Reading mutations in a minibinder against GSO1

The target is the LRR receptor-like serine/threonine-protein kinase GSO1 from Forsythieae, possibly a single domain of it: MLPRALGNFSASIEAFSVSFCGIKGIVPNEIGNMSNLIKLRIGGNELTGTIPDTLGQLTKVQMLRLNDNNIQGSIHVNLCNLVNLYRLDLGNNHLFRQLPTCLGNITSLRKLNLSYNSLTFTIPSTLWNNKKIQIMDLSYNLFNGSLAPEIGSMKAIRELYLSRNQFS

The starting design is a minibinder of 74 residues: MKLYVIFQTEEGIYVLPVPKDGRPTLEELLEVLKELPLPPKADFLEVIPAGDRSPEEIEEIARRDLEEFERDEE

A model of the two together, with the target as the first chain:
Amino acid sequence: MLPRALGNFSASIEAFSVSFCGIKGIVPNEIGNMSNLIKLRIGGNELTGTIPDTLGQLTKVQMLRLNDNNIQGSIHVNLCNLVNLYRLDLGNNHLFRQLPTCLGNITSLRKLNLSYNSLTFTIPSTLWNNKKIQIMDLSYNLFNGSLAPEIGSMKAIRELYLSRNQFS
Amino acid sequence: MKLYVIFQTEEGIYVLPVPKDGRPTLEELLEVLKELPLPPKADFLEVIPAGDRSPEEIEEIARRDLEEFERDEE
Repeated sequence: MLPRALGNFSASIEAFSVSFCGIKGIVPNEIGNMSNLIKLRIGGNELTGTIPDTLGQLTKVQMLRLNDNNIQGSIHVNLCNLVNLYRLDLGNNHLFRQLPTCLGNITSLRKLNLSYNSLTFTIPSTLWNNKKIQIMDLSYNLFNGSLAPEIGSMKAIRELYLSRNQFS
Repeated sequence: MKLYVIFQTEEGIYVLPVPKDGRPTLEELLEVLKELPLPPKADFLEVIPAGDRSPEEIEEIARRDLEEFERDEE
């Protein structure tokens, strides 16, 4: 029997990991069809292009790691649809522009790594007011604005990395 | 570079070579995975580089990585 129903293959997968495999090209829009994903890890490759809007369709995802690639563009509001997101790692890419203001509204978020990008503007107040984040690395970016008194609002924070930015 | 795909089902862990030489795009990899003779209920899928590893070493990596996946869900 041929597994021609393999179109359902991508819908059954809960963990998809392709790390350090020399994978090139873009993250295709079809990644959003893997609707049962809980963990997506494709870090340490040679991926290019932008973060596809269809990643916002992965509403069950708890771990999204695209770190250590050549991904560019901005972080779109569609990532805020990931209401179960526990860990977001987009570090060491070529991301730019401002963070979406809704990012801090992801109440499940515990670990956020956006280090080593070209992200700009001020950090959203929703992120400073997030009561659950334990680890946040925004170092080596182009963030600006003032840090006091916003740092005091992060009640669960255990590790905060803000070095090598444009804070005043 | 040679890649292996590892996937988990209720029936066990499967290790298959990815029939694509070199370094594929993610799109190419996904297309190859759709064409493999996979059971319909795979939960866990990992692609790893082979290196100089034996099939037994690849299977051991698969078991370790599955254990880490299950632990992370706790």

The site on the target includes a nonpolar patch around F9, I13, F16 and V18, a loop running from C21 to P28, and a basic region around K39 and R41. The binder lays its first helix on the patch and pairs its third strand, backbone to backbone, with the target strand carrying A15 and S17. Its second helix and tail lie toward the basic region.

All structures and binding effects here are computed, and none has been tested by experiment. Each step is compared with the reference, the best design up to that point. Mutations are always in the binder and come in pairs, so an outcome belongs to the pair.

Step 1. What happens with L30V in the first helix and L45A in the third strand?

Result: Predicted affinity is about the same, and the starting design remains the reference. V30 still touches target F16. A45 keeps the leucine's contacts with target F9, I13 and F16, along with the backbone hydrogen bonds to A15 and S17. Backbone pairing needs no long side chain, which may be why the trimming is tolerated.

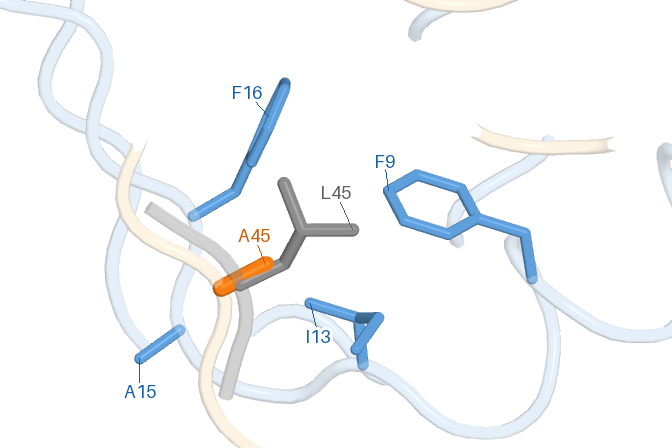
L45A beside target F9, I13, A15 and F16, with the old side chain in gray, the new one in orange and target residues in blue. Each close-up shows one of several predicted models, with close polar atoms joined by dashes; only those that persist from model to model count as bonds in the text.

Step 2. How does the design respond to L33V in the first helix and E46Y in the third strand?

Result: The pair is expected to reduce affinity and is dropped. L33 rests against target F9 and F16, whereas the shorter valine reaches only F9. Y46 lies on target S17, as the glutamate does. Losing the F16 contact is a plausible cause, though the tyrosine may contribute.

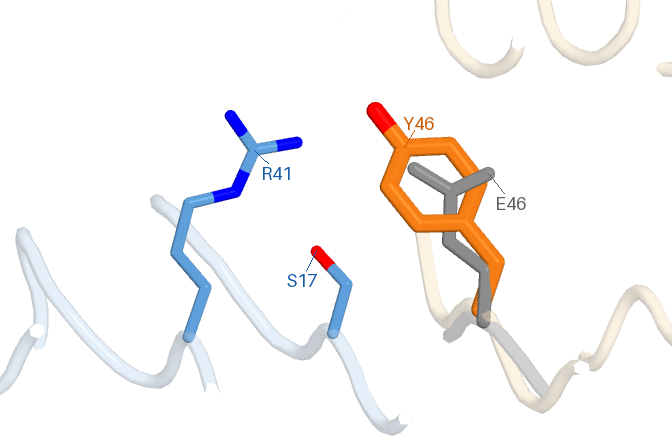
E46Y with target S17 and R41.

Step 3. What comes of K34W in the first helix and L45E in the third strand?

Result: This design scores below the reference and is set aside. K34 has no consistent contact, while W34 meets target A5, N8 and F9. E45 keeps the strand pairing and touches target F9 and F16, but loses I13. Placing a carboxylate among nonpolar rings probably costs more than the tryptophan returns.

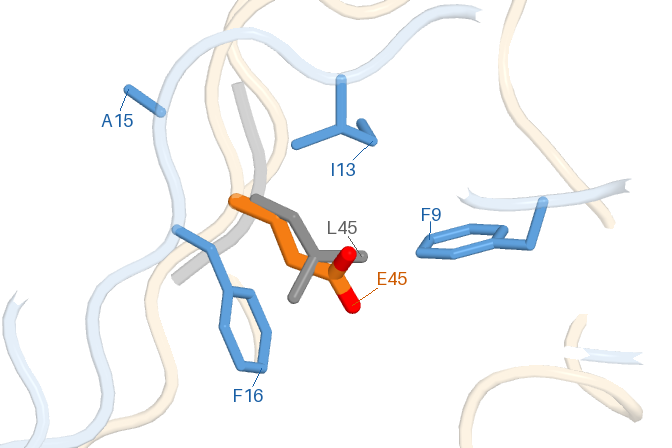
L45E with target F9, I13, A15 and F16.

Step 4. What about D43N, in the loop before the third strand, together with L45F?

Result: No real change in affinity is predicted, so the reference stands. N43 preserves the backbone hydrogen bonds to target E14 and A15 and adds side-chain contact with E14. F45 meets the same nonpolar residues as the leucine. Position 45 seems to accept nonpolar side chains of quite different sizes.

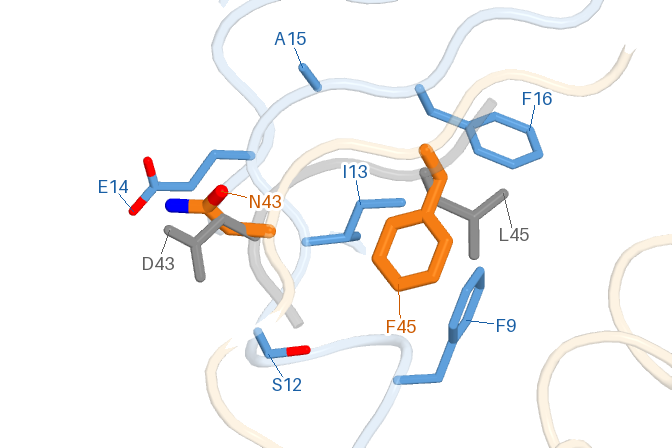
L45F and D43N with target F9, S12, I13, E14, A15 and F16.

Step 5. What follows from the neighboring loop mutations A42V and D43T?

Result: They are expected to enhance affinity, and this design becomes the reference. V42 keeps the backbone hydrogen bond to target S12 and also reaches I13. T43 retains its backbone bonds and settles against target E14, removing a negative charge beside that glutamate. Asparagine does the same in step 4 without a net gain, so something more may be involved. Valine and threonine both branch at the beta carbon and favor an extended backbone, which could suit the entry to a strand.

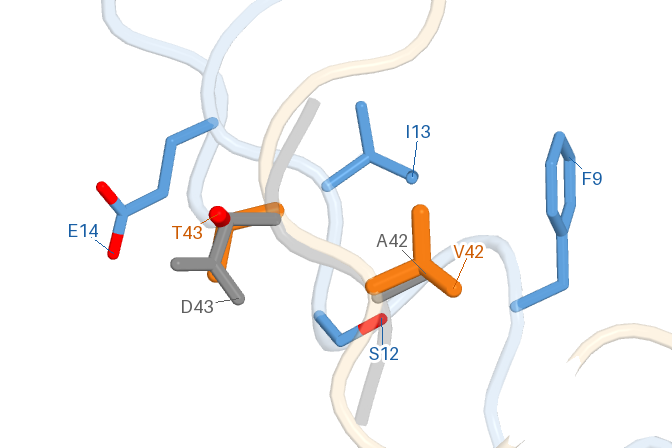
D43T and A42V with target F9, S12, I13 and E14.

Step 6. What is the effect of K41R in the same loop and E68D in the second helix?

Result: The design scores level with the reference, and neither mutation is kept. Lysine and arginine alike only graze target S12. E68 brushes target K39, and the shorter aspartate has no lasting contact. Swaps that preserve charge at the margin of an interface have little to alter.

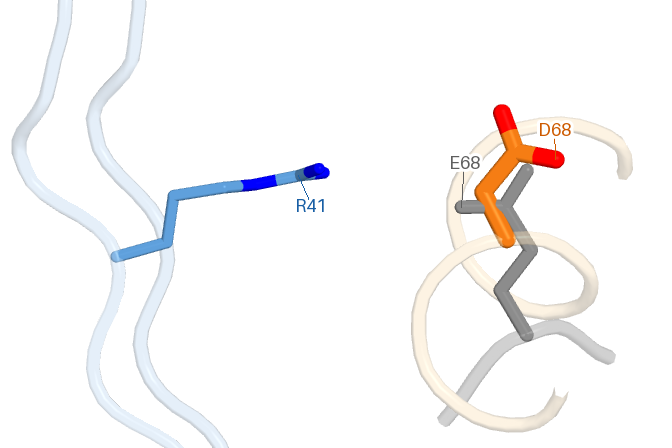
E68D with target R41.

Step 7. How do F44T in the third strand and E74N at the end of the tail fare?

Result: This pair scores above the reference and is carried forward. T44 sits on target A15, as the phenylalanine does. E74 has no stable partner, but N74 forms a backbone hydrogen bond to target R87. Binder F69 also gains contact with target F16, S17 and R41, while V42 loses S12 and I13, and L26 loses target L47. Removing the bulky ring at 44 may let F69 move closer, although the two mutations cannot be separated.

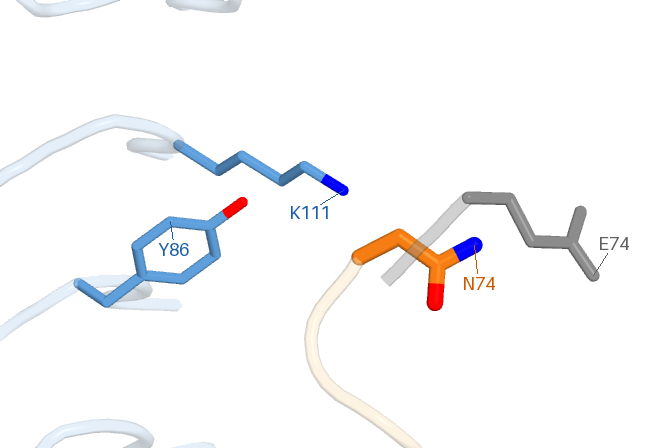
E74N with target Y86 and K111, the old binder overlaid on the new pose.

Step 8. What happens when L33I in the first helix accompanies E73N in the tail?

Result: Predicted affinity falls, and the reference is unchanged. I33 keeps target F9 but loses F16. N73 only skims target K39, Q62, M63 and Y86, where the glutamate has no regular contact. Isoleucine is as large as leucine yet loses the same contact as valine in step 2, suggesting that shape matters at position 33.

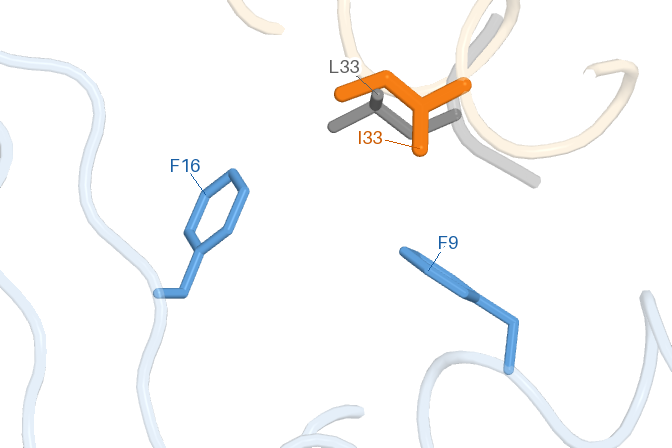
L33I with target F9 and F16.

Step 9. What do T43D in the loop and N74R in the tail do together?

Result: They are expected to reduce affinity and are not retained. D43 keeps the backbone bonds but no longer rests against target E14, and it restores a negative charge there. R74 gives up the hydrogen bond to target R87 and just reaches M63. Each mutation brings like charges into the same neighborhood, so either could be responsible.

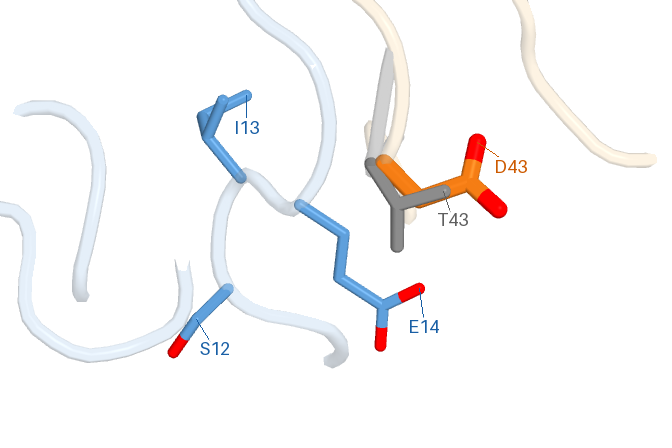
T43D with target S12, I13 and E14.

Step 10. How does the binder take L29A in the first helix and T44Q in the third strand?

Result: The design scores far below the reference and is discarded. L29 packs against target V18, whereas alanine leaves it and has only a faint contact with I23. Q44 still lies on target A15. Nearby, binder L26 loses its backbone hydrogen bond to target K24 and its contact with V27. Removing the leucine probably unseats this end of the helix, though the glutamine may share the cost.

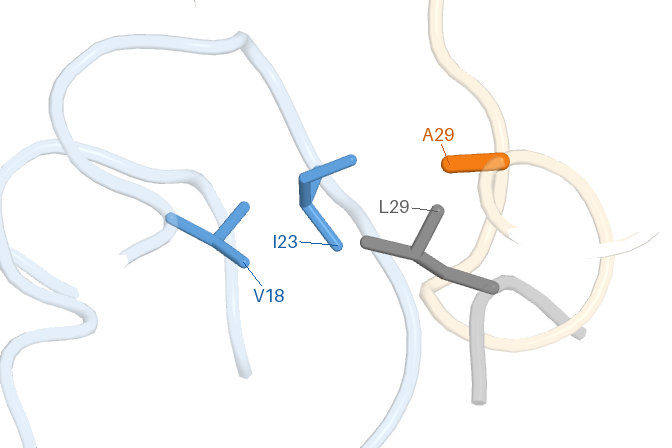
L29A with target V18 and I23.

Step 11. What is the outcome of K34P in the first helix and T43L in the loop?

Result: A reduction in affinity is expected, so the reference holds. In the current reference, K34 touches target F9 and forms a salt bridge with target E30. Proline touches L6 and F9 but cannot form that bridge, and it may strain the helix. L43 keeps the backbone bonds but loses side-chain contact with target E14. Farther off, binder F69 lets go of target F16 and S17.

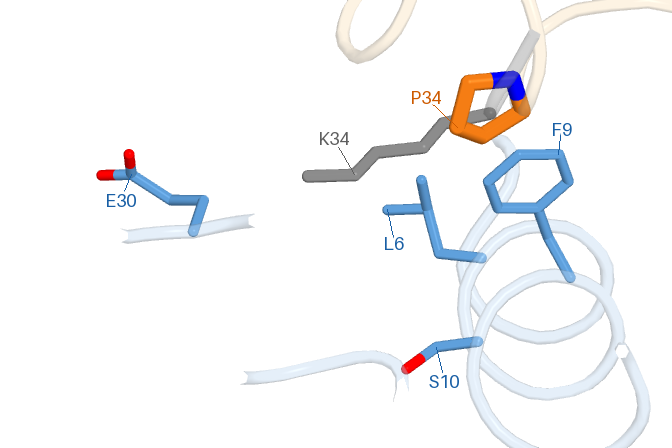
K34P with target L6, F9, S10 and E30.

Step 12. What happens with L45A and V47S, both in the third strand?

Result: The pair is expected to reduce affinity sharply and is dropped. The backbone pairing survives, A45 loses target I13, and S47 remains against target V18. These modest changes do not explain the size of the drop. L45A is tolerated in step 1, in a different background, which casts suspicion on V47S or on the combination. A small polar serine is likely a poorer neighbor for V18 than valine is.

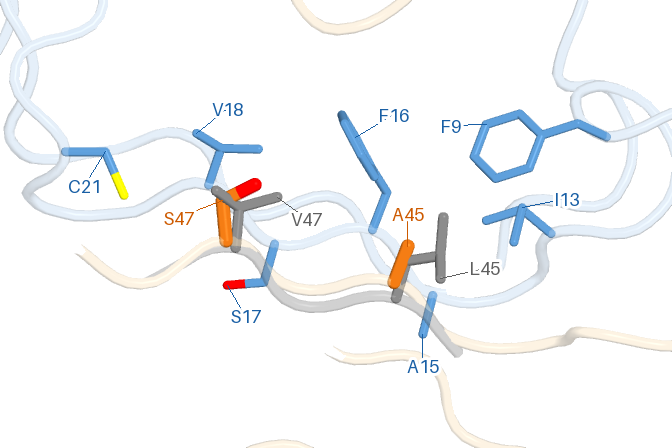
L45A and V47S with target F9, I13, A15, F16, S17, V18 and C21.

Step 13. What comes of R23P, in the loop before the first helix, and E46L in the third strand?

Result: The design scores above the reference and takes its place. P23 lies against target G22, as the arginine does. L46 stays on target S17 but gives up the glutamate's salt bridge with target R41, which binder E68 now takes over. Binder P49 gains target C21, and L26 regains target L47. Proline may stiffen the loop, and leucine may fit the strand face better, but neither is tested alone.

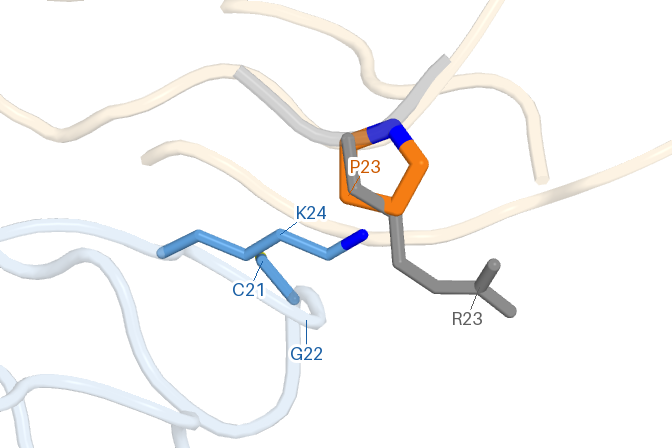
R23P with target C21, G22 and K24.

Step 14. How do Q8I in the first strand and F69L in the second helix compare with the reference?

Result: They score below it and are left behind. Position 8 makes no sustained target contact with either side chain. L69 keeps target S17, K39 and R41 but loses A15 and F16, and binder D72 loses its bonds to K39 and R41. New salt bridges from binder D65 and E73 do not make up the difference. The broad phenylalanine ring probably covers this surface better.

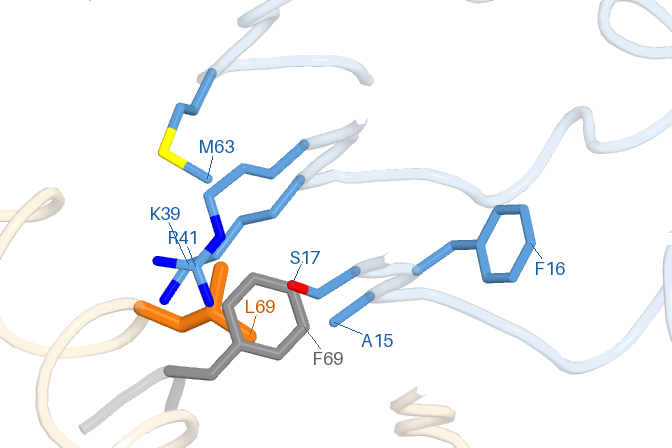
F69L with target A15, F16, S17, K39, R41 and M63.

Step 15. What do L45Q and V47H do in the third strand?

Result: A large loss of affinity is predicted, and the reference stays. Q45 keeps its backbone bonds and target F16 but loses F9. H47 touches target V18 and C21 but loses the backbone hydrogen bond to S17. Polar groups on this nonpolar face, together with the disrupted strand pairing, probably account for the loss.

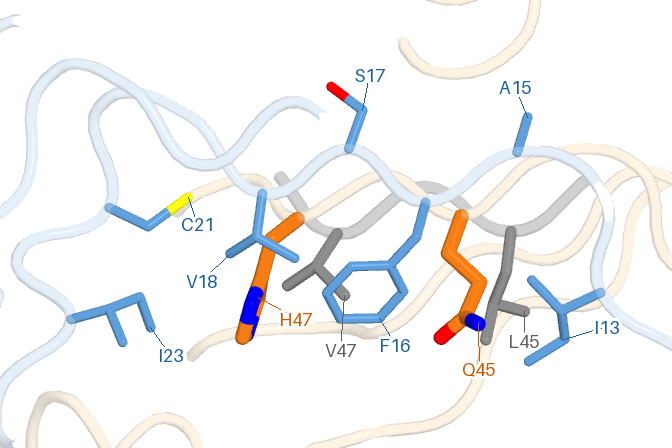
L45Q and V47H with target I13, A15, F16, S17, V18, C21 and I23.

The best design overall comes from step 13 and carries R23P, A42V, D43T, F44T, E46L and E74N. It scores far above the starting design, and its interface is modeled with confidence.

Its sequence is: MKLYVIFQTEEGIYVLPVPKDGPPTLEELLEVLKELPLPPKVTTLLVIPAGDRSPEEIEEIARRDLEEFERDEN

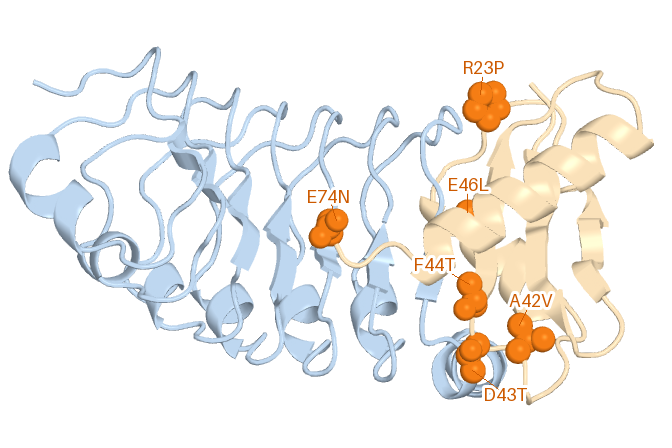
The final complex, with the target in pale blue, the binder in pale orange and the side chains that differ from the start as orange spheres.

For this target, the predictions favor a binder that pairs its backbone with target E14 to S17 and covers the adjoining nonpolar patch. On the binder's first helix, that means leucine at 29 for target V18 and leucine at 33 to span F9 and F16. Binder L26, never mutated here, holds the target loop around I23 and K24. On the strand, the models favor a nonpolar residue at 45, with some freedom in size, and valine at 47.

Near the target's basic region, they favor phenylalanine at binder 69, with E68 and D72 supplying salt bridges and N74 hydrogen bonding to target R87 and K111. Proline at 23, valine at 42, threonine at 43 and 44, and leucine at 46 are also favored, each as part of a pair.

The predictions argue against alanine at 29, beta-branched residues at 33, proline at 34, and polar or charged side chains at 45 and 47. They also disfavor aspartate at 43 and arginine at 74, where the target carries the same charge nearby. Because these mutations all come in pairs, each individual preference remains an inference.